Client: The target is an antibiotic biosynthesis monooxygenase from Gammaproteobacteria: MAKVVLKGHIIIPKTNRQVILDELKKHIDLTRQESGCLIFQITQDNSDADKFWVYEEFVNKEAFDLHQARVHLSDWGRVSCGVQRYYEPLIVVD

The starting binder is an antibody Fv: VH: QVQLVQSGAEVKKPGASVKVSCKAFGYSFNKGITHWVRQAPGQGLEWVGWILPSSGFARYAQKFQGRVTMTRDTSISTAYMELSRLRSDDTAVYYCARHTPREYGAFASWGQGTMVTVSS VL: DIQMTQSPSSVSASVGDRVTIACQASQYSSGNLNWYQQRPGKAPQLLIYAVDNLQSGVPSRFSGSGSGTDFTLTINSLQPEDFATYYCQQERDLRFTFGGGTKLEIK

A model of the two together, with the target as the first chain:
Amino acid sequence: MAKVVLKGHIIIPKTNRQVILDELKKHIDLTRQESGCLIFQITQDNSDADKFWVYEEFVNKEAFDLHQARVHLSDWGRVSCGVQRYYEPLIVVD
Amino acid sequence: QVQLVQSGAEVKKPGASVKVSCKAFGYSFNKGITHWVRQAPGQGLEWVGWILPSSGFARYAQKFQGRVTMTRDTSISTAYMELSRLRSDDTAVYYCARHTPREYGAFASWGQGTMVTVSS
Amino acid sequence: DIQMTQSPSSVSASVGDRVTIACQASQYSSGNLNWYQQRPGKAPQLLIYAVDNLQSGVPSRFSGSGSGTDFTLTINSLQPEDFATYYCQQERDLRFTFGGGTKLEIK
């Protein structure tokens, strides 16, 4: 099964930032409980307080698609509509 | 406001297939997961699976793996469930339901049900 | 898959009574435990979500509780419209399991 990697960054606006960050903590915990999640890291940029680096690994494409479906339904998905997302194309690692 | 309207009753012979439709009203069909649940006469509820209309990705209960296919047509806000190689114990009312868009979501809106009868 | 054991399978009670229905999961879940009411000939209706949250429009005589693997639905002061079948439902990794149901009958 080919591992998949998603990486890039997000911009969390100052407006409503604390609510988004509180929900992000829950989102990270829930994602790491998914059986197909290998790595899920979100790290604030050293210089830009609005910028957060994203690195995710999943066991295969199906696990990634299941994660995306959960996000679509999650409280994180609901409160993060103002978050700008800048991702590289999904990487498939044989 | 939110409404799910299902196709009419079906009578099928063993070995045939059936395809049930579920048209969504009053919400963004693409933003929600649509579930299918069945109930045999006099028995309890049994989850069949779900589909995410935006991608077409679906997940099925293990019992139905290999016999069920869920699809959708986003242009008419309609979900479909097809069950193949029908047996008499597939006789049931089949419901579609909308998954609430939240972390601990549940099935808040249900279709009226479609009776599928499998008899020789 | 999580197995759900619901008890009792049926109960007879009178208007005004207090009834408790139990659900036990075979494994700890992510905490998404829901309760549904189904009246004869009707589709199920959501009653309680996420263990103890009442769905909009549900009377306060209904309450949910529990944690881990053990959950309960309590109906205080039964009304005539409460005679129905009740189902619990649990979720893990977006897979869903219903309990076997509890039929609540008028005594």
């Amino acid at each position: 099964m080919a591992k998949v990697v998603l990486k890039g960054h997000i911009i969390i606006p100052k407006t409503n930032r604390q609510v988004i960050l509180d929900e992000l903590k829950k989102h990270i915990d829930l994602t790491r409980q998914e059986s197909g999640c290998l790595i899920f890291q979100i790290t604030q940029d050293n210089s830009d307080a609005d910028k957060f680096w994203v690195y995710e690994e999943f066991v295969n494409k199906e696990a990634f698609d299941l994660h995306q479906a959960r996000v679509h339904l999650s409280d994180w998905g609901r409160v993060s509509c103002g978050v700008q997302r800048y991702y590289e194309p999904l990487i498939v690692v044989d | 406001q939110v409404q799910l309207v299902q196709s009419g009753a079906e009578v099928k012979k063993p070995g045939a297939s059936v395809k049930v439709s579920c048209k969504a009203f009053g919400y963004s069909f693409n933003k929600g997961i649509t579930h299918w649940v069945r109930q045999a006469p006099g028995q309890g509820l049994e989850w069949v699976g779900w589909i995410l209309p935006s991608s077409g990705f679906a997940r099925y209960a293990q019992k139905f793996q290999g016999r069920v296919t869920m699809t959708r047509d986003t242009s008419i806000s309609t979900a479909y469930m097809e069950l193949s190689r029908l047996r008499s114990d597939d006789t049931a009312v089949y419901y579609c339901a909308r998954h609430t868009p939240r972390e601990y979501g549940a099935f808040a809106s249900w279709g009226q049900g479609t009776m599928v009868t499998v008899s020789s | 898959d999580i197995q759900m054991t619901q008890s009792p399978s049926s109960v007879s009670a009178s208007v005004g009574d207090r009834v408790t229905i139990a659900c036990q999961a075979s494994q700890y879940s992510s905490g998404n435990l829901n309760w549904y009411q189904q009246r004869p000939g009707k589709a199920p209706q959501l009653l309680i979500y996420a263990v103890d949250n009442l769905q909009s429009g549900v009377p306060s005589r209904f309450s949910g509780s529990g944690s881990g693997t053990d959950f309960t639905l309590t109906i205080n002061s039964l009304q005539p419209e409460d005679f129905a079948t009740y189902y619990c439902q649990q979720e893990r990794d977006l897979r869903f399991t219903f309990g076997g149901g509890t039929k609540l009958e008028i005594k």

Where do they meet?

Consultant: Mainly along a helical stretch of the target. Heavy-chain loops and L:L94 cover L66, A69, H72 and L73, while H:R59 and H:E103 form salt bridges with E62 and R70. H: and L: mark the binder's heavy and light chains, each numbered sequentially; unprefixed residues are the target's. All structures and binding outcomes here are computational estimates, not measurements.

Client: What do H:R102W and H:E103K do in CDR-H3?

Consultant: They are predicted to weaken binding. Originally, H:R102 makes a backbone hydrogen bond with L73, and H:E103 pairs with R70 and hydrogen-bonds to D75. Lysine might repel R70, but the variant has no reliable pose to confirm that.

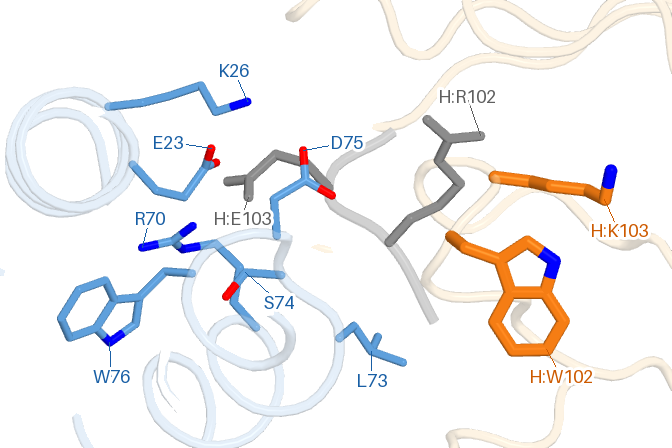
H:E103K and H:R102W overlaid on the earlier pose near R70, L73 and D75, with old side chains gray, new ones orange and target residues blue. Each close-up shows one of several predicted models, with close polar atoms joined by dashes; the discussion ignores those that don't recur across predictions.

Client: And H:I33N, H:L52N, H:H99F and H:P101V, across the heavy loops?

Consultant: This variant comes out behind the start in the prediction. H:I33 and H:H99 rest against L73, which H:P101 grazes, and H:L52 covers A69 and H72. The new contacts are uncertain, though two polar asparagines may suit this largely nonpolar patch poorly.

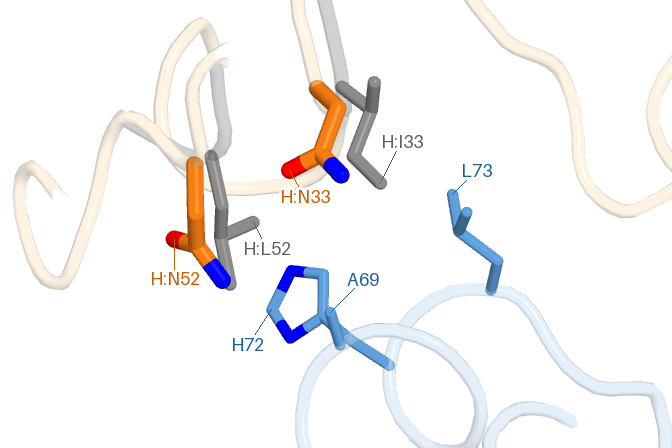
H:L52N and H:I33N overlaid on the earlier pose beside A69, H72 and L73.

Client: What about H:G105S alone, in CDR-H3?

Consultant: It is less likely to bind than the start, by the model. The glycine has no consistent target contact and the variant cannot be placed reliably, so contacts offer no explanation.

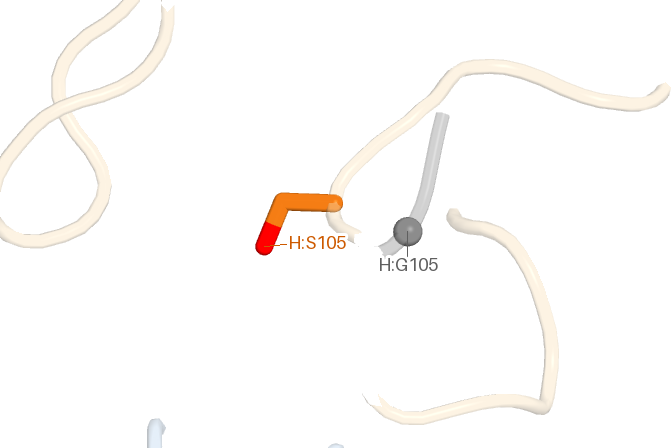
H:G105S overlaid on the earlier pose, with no target residue close enough to draw.

Client: How about H:S54E and H:F57L in CDR-H2, H:Y104R in CDR-H3 and L:V51A in CDR-L2?

Consultant: Together they are predicted to strengthen binding, giving the best design so far. H:E54 hydrogen-bonds to H72, which serine only brushed. H:R104 trades tyrosine's faint contact with L30 for a salt bridge with D75, though near the like-charged R78. H:L57 keeps D65 and L66 but loses E62, and L:A51, like the valine, has no steady contact.

The pose also shifts: H:I33 moves from L73 to A69 and H72, H:L52 moves from H72 to D65, and H:R102 loses its backbone bond. The new polar pairs plausibly help, but no replacement is isolated.

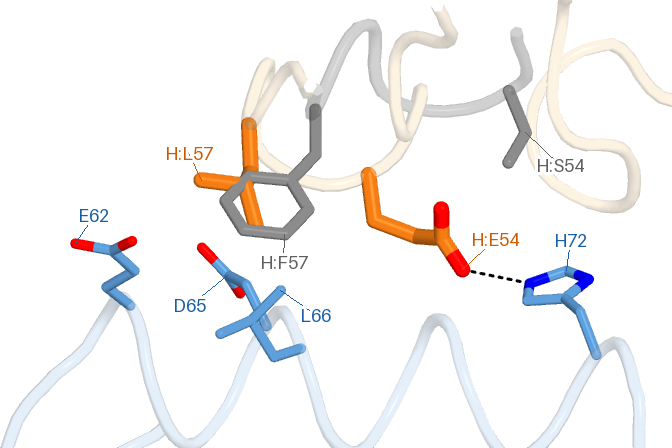
H:F57L and H:S54E with E62, D65, L66 and H72.

Client: From there, what of H:I33T in CDR-H1 with H:E54D?

Consultant: The pair falls far behind in the prediction, with no dependable pose. Threonine offers less nonpolar surface to A69 and H72, and aspartate may be too short to keep glutamate's bond to H72.

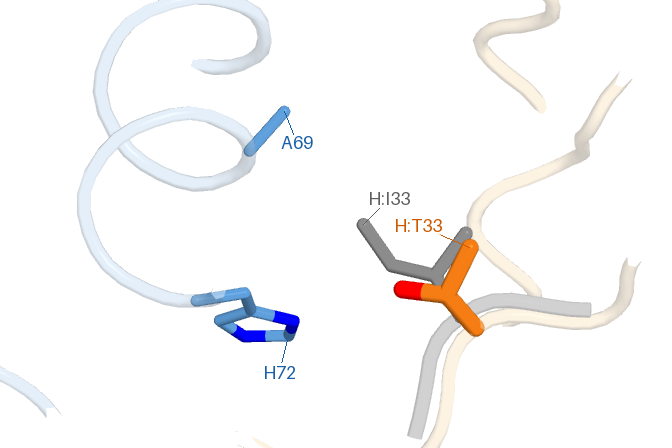
H:I33T beside A69 and H72.

Client: And H:G32A in CDR-H1 with H:L52P in CDR-H2?

Consultant: Binding is predicted to weaken sharply. H:G32 skims H72 and H:L52 lies against D65; where their replacements sit is unclear. Losing glycine's flexibility or adding proline's rigidity could distort these loops.

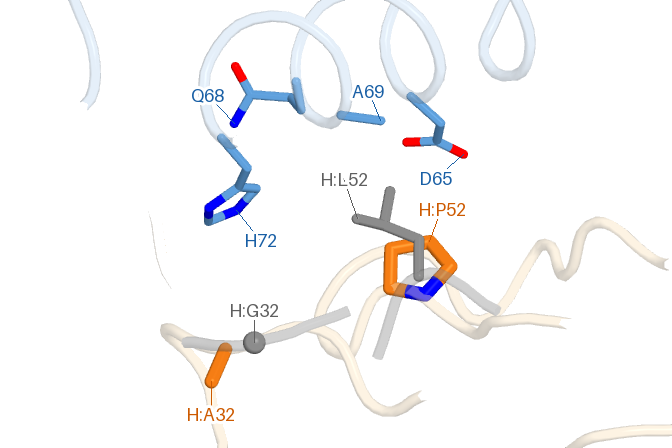
H:L52P and H:G32A with D65, Q68, A69 and H72.

Client: What happens with H:R104N plus L:D93E in CDR-L3?

Consultant: The prediction puts it behind the best design so far. The salt bridge to D75 becomes a neutral hydrogen bond, while neither light-chain acid makes steady contact. Losing the charge pair may outweigh both relief from R78 repulsion and a backbone bond gained between H:K31 and H72.

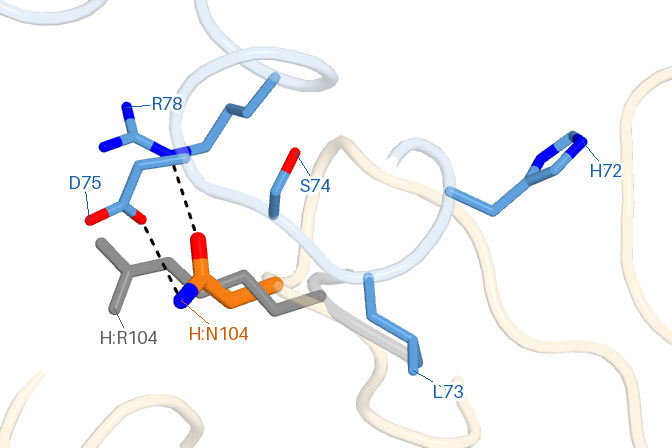
H:R104N near H72, D75 and R78.

Client: Suppose CDR-H2 takes H:L52F and H:L57I?

Consultant: By the model, binding becomes less likely. H:F52 contacts A69 and H72 instead of D65, and H:I57 retains D65 and L66. Elsewhere, H:I33 exchanges A69 for L73, H:S55 loses its hydrogen bond to D65, and H:P101 leaves G77. The altered shapes may unsettle their neighbors.

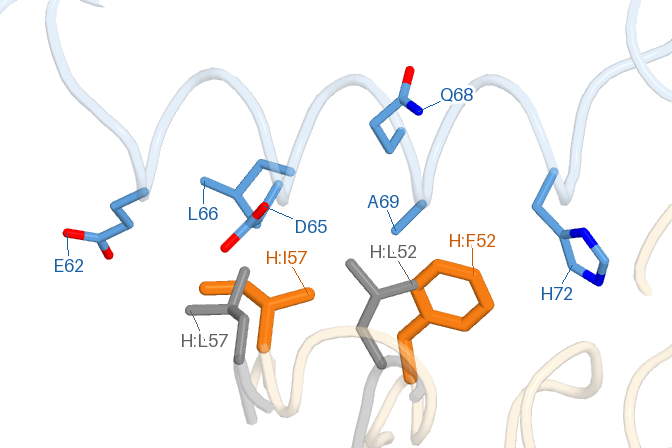
H:L57I and H:L52F with D65, L66, A69 and H72.

Client: How do H:P101G and H:R104W fare in CDR-H3?

Consultant: They come out far behind in the prediction, and the pose is uncertain. The proline ring against H72 and G77 is gone, as is the charge that pairs with D75. Glycine may also loosen the loop.

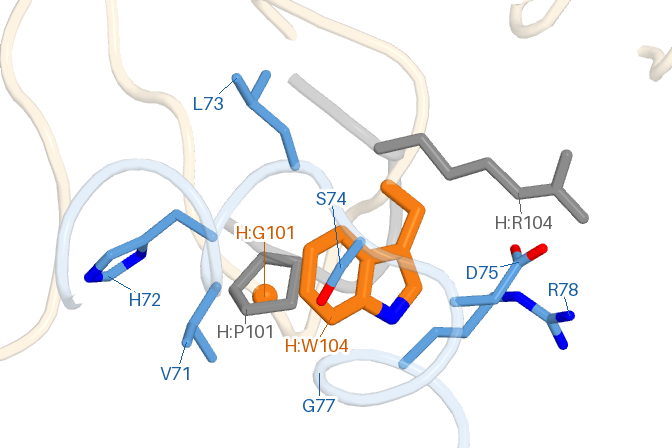
H:R104W and H:P101G overlaid on the earlier pose near H72, D75, G77 and R78.

Client: And H:H99N, in the same loop?

Consultant: It comes out ahead in the prediction and becomes the best design so far. Histidine only grazes H72 and L73, whereas asparagine hydrogen-bonds to the backbone of H72. This is the sole replacement, so it earns the credit, probably because its compact amide fits that backbone better.

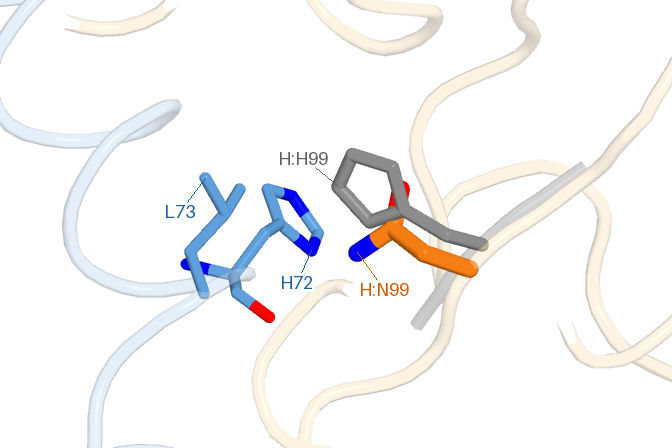
H:H99N beside H72 and L73.

Client: What about H:W50R and H:S55D in CDR-H2, with H:R102T and L:L94K in the CDR3 loops?

Consultant: That variant is much less likely to bind, by the model, and cannot be positioned with confidence. H:W50 and L:L94 cover A69, the latter also L73, so charges there may be costly to bury. Aspartate could repel D65, the partner of H:S55. H:R102 has just a glancing contact with R78 to lose.

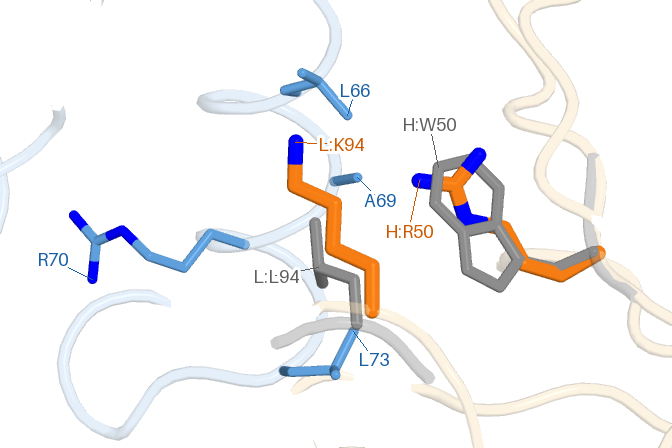
L:L94K and H:W50R overlaid on the earlier pose near L66, A69, R70 and L73.

Client: What does L:R92Y do in CDR-L3?

Consultant: It is predicted to weaken binding. Neither side chain contacts the target consistently, and neighboring L:D93 even gains a salt bridge with R70. The contacts do not account for this result.

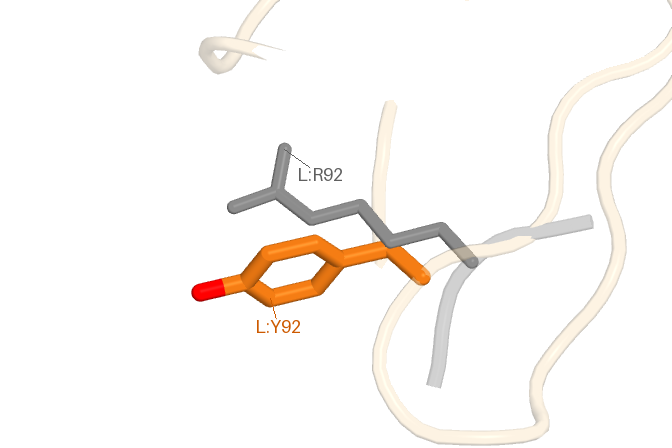
L:R92Y, with no target residue near enough to show.

Client: And H:L52Y and H:R59Y in CDR-H2, with H:N99M and H:R104A?

Consultant: The prediction leaves them far behind, without a trustworthy pose. They remove the amide that bonds to H72 and the charge that pairs with D75. Tyrosine may also crowd the space H:L52 fills against D65 and A69, while H:R59 only brushes L66 beforehand.

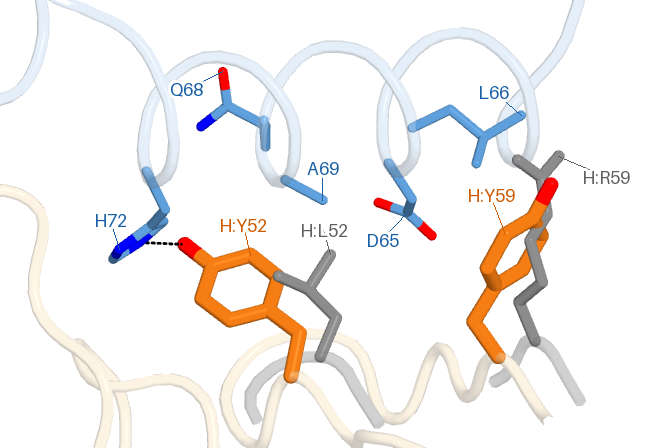
H:L52Y and H:R59Y with D65, L66, Q68 and A69.

Client: How does H:L57V compare?

Consultant: It comes out behind in the prediction. Valine keeps D65 but loses L66. Although H:R59 and L:L94 pick up L66, H:L52 loses its contact with D65 and H:S55 its hydrogen bond there. Leucine's extra reach may help seat the loop.

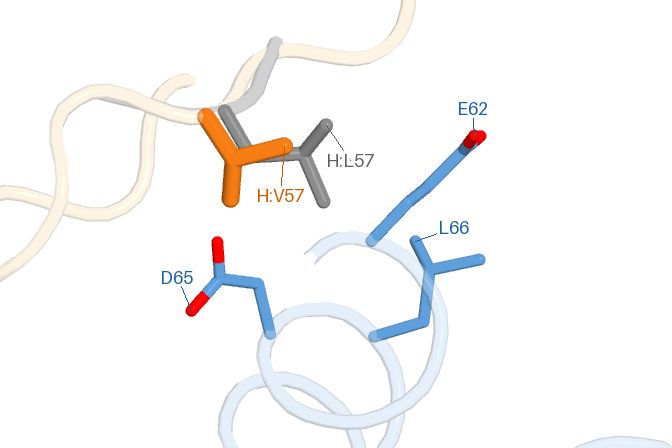
H:L57V beside E62, D65 and L66.

Client: What about H:I33L with H:G105S?

Consultant: This variant is more likely to bind, by the model, and is now the best design so far. H:L33 covers A69 and H72 as isoleucine did, H:S105 grazes L73 where glycine skimmed H72 and L73, and H:R59 gains contact with L66. A subtly better fit is possible, but neither replacement can claim it. H:G105S alone comes out behind on the starting design, so its effect may depend on context.

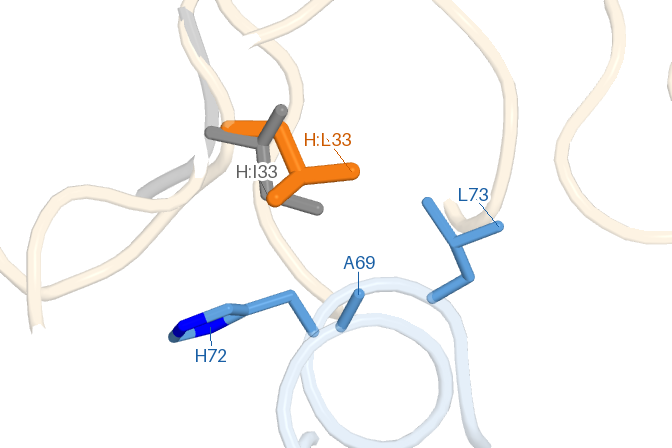
H:I33L with A69, H72 and L73.

Client: And H:G32L, H:S55G and H:P101L, with L:E91D in CDR-L3?

Consultant: They are predicted to weaken binding greatly, leaving the new contacts unresolved. Glycine lacks the hydroxyl that bonds to D65, and shortening L:E91 may pull it off L73. The leucines could crowd H72, where H:G32 lies close and H:P101 nestles alongside G77 and R78.

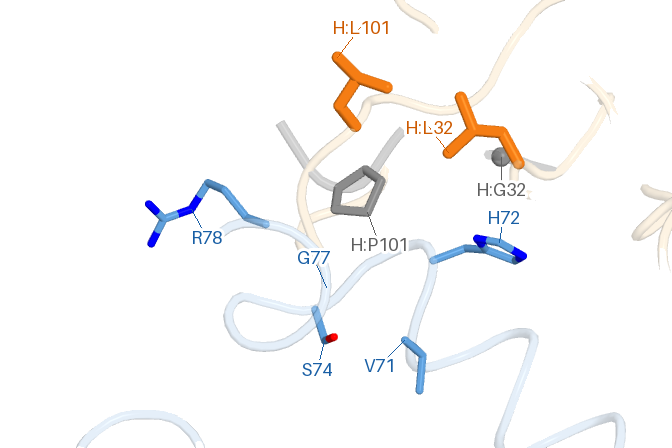
H:P101L and H:G32L overlaid on the earlier pose near H72, G77 and R78.

Client: What of H:L33M, H:E54R, H:S55A and H:R59K?

Consultant: They come out far behind in the prediction. H:R54 loses the hydrogen bond to H72 and merely brushes F64, D65 and Q68; H:A55 touches D65 without bonding. H:M33 slides from A69 toward L73, and H:L52 loses D65, Q68 and A69. H:K59 trades L66 for a salt bridge with E62, apparently too little compensation.

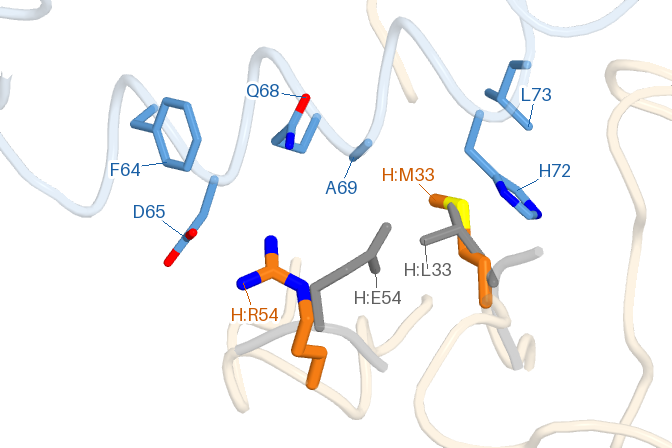
H:L33M and H:E54R with D65, Q68, A69, H72 and L73.

Client: Which design is best overall?

Consultant: The one carrying H:I33L, H:S54E, H:F57L, H:H99N, H:Y104R, H:G105S and L:V51A. It comes out far ahead of the start in the prediction, with a confidently modelled interface: VH: QVQLVQSGAEVKKPGASVKVSCKAFGYSFNKGLTHWVRQAPGQGLEWVGWILPESGLARYAQKFQGRVTMTRDTSISTAYMELSRLRSDDTAVYYCARNTPRERSAFASWGQGTMVTVSS VL: DIQMTQSPSSVSASVGDRVTIACQASQYSSGNLNWYQQRPGKAPQLLIYAADNLQSGVPSRFSGSGSGTDFTLTINSLQPEDFATYYCQQERDLRFTFGGGTKLEIK

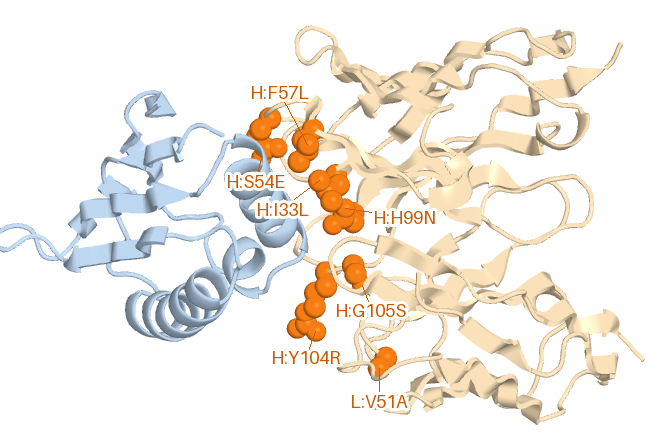
The final complex, with the target pale blue, the binder pale orange and side chains that differ from the start as orange spheres.

Client: So what does this target want from a binder?

Consultant: The predictions favor nonpolar cover over L66, A69 and L73, supplied by H:L33, H:W50, H:L52, H:L57, L:L94 and L:F96, with H:P101 against H72 and G77. Around that, they favor well-placed polar partners: a small amide at H:N99 for the H72 backbone, a long acid at H:E54 for H72, a hydroxyl at H:S55 for D65 and a positive charge at H:R104 for D75.

They disfavor charged or polar residues in the nonpolar cover, aromatics or proline in place of H:L52, shortening H:L57, and giving up those polar partners. Single replacements support only the preferences at H:N99 and H:L57; the rest are inferred from contacts and combined changes.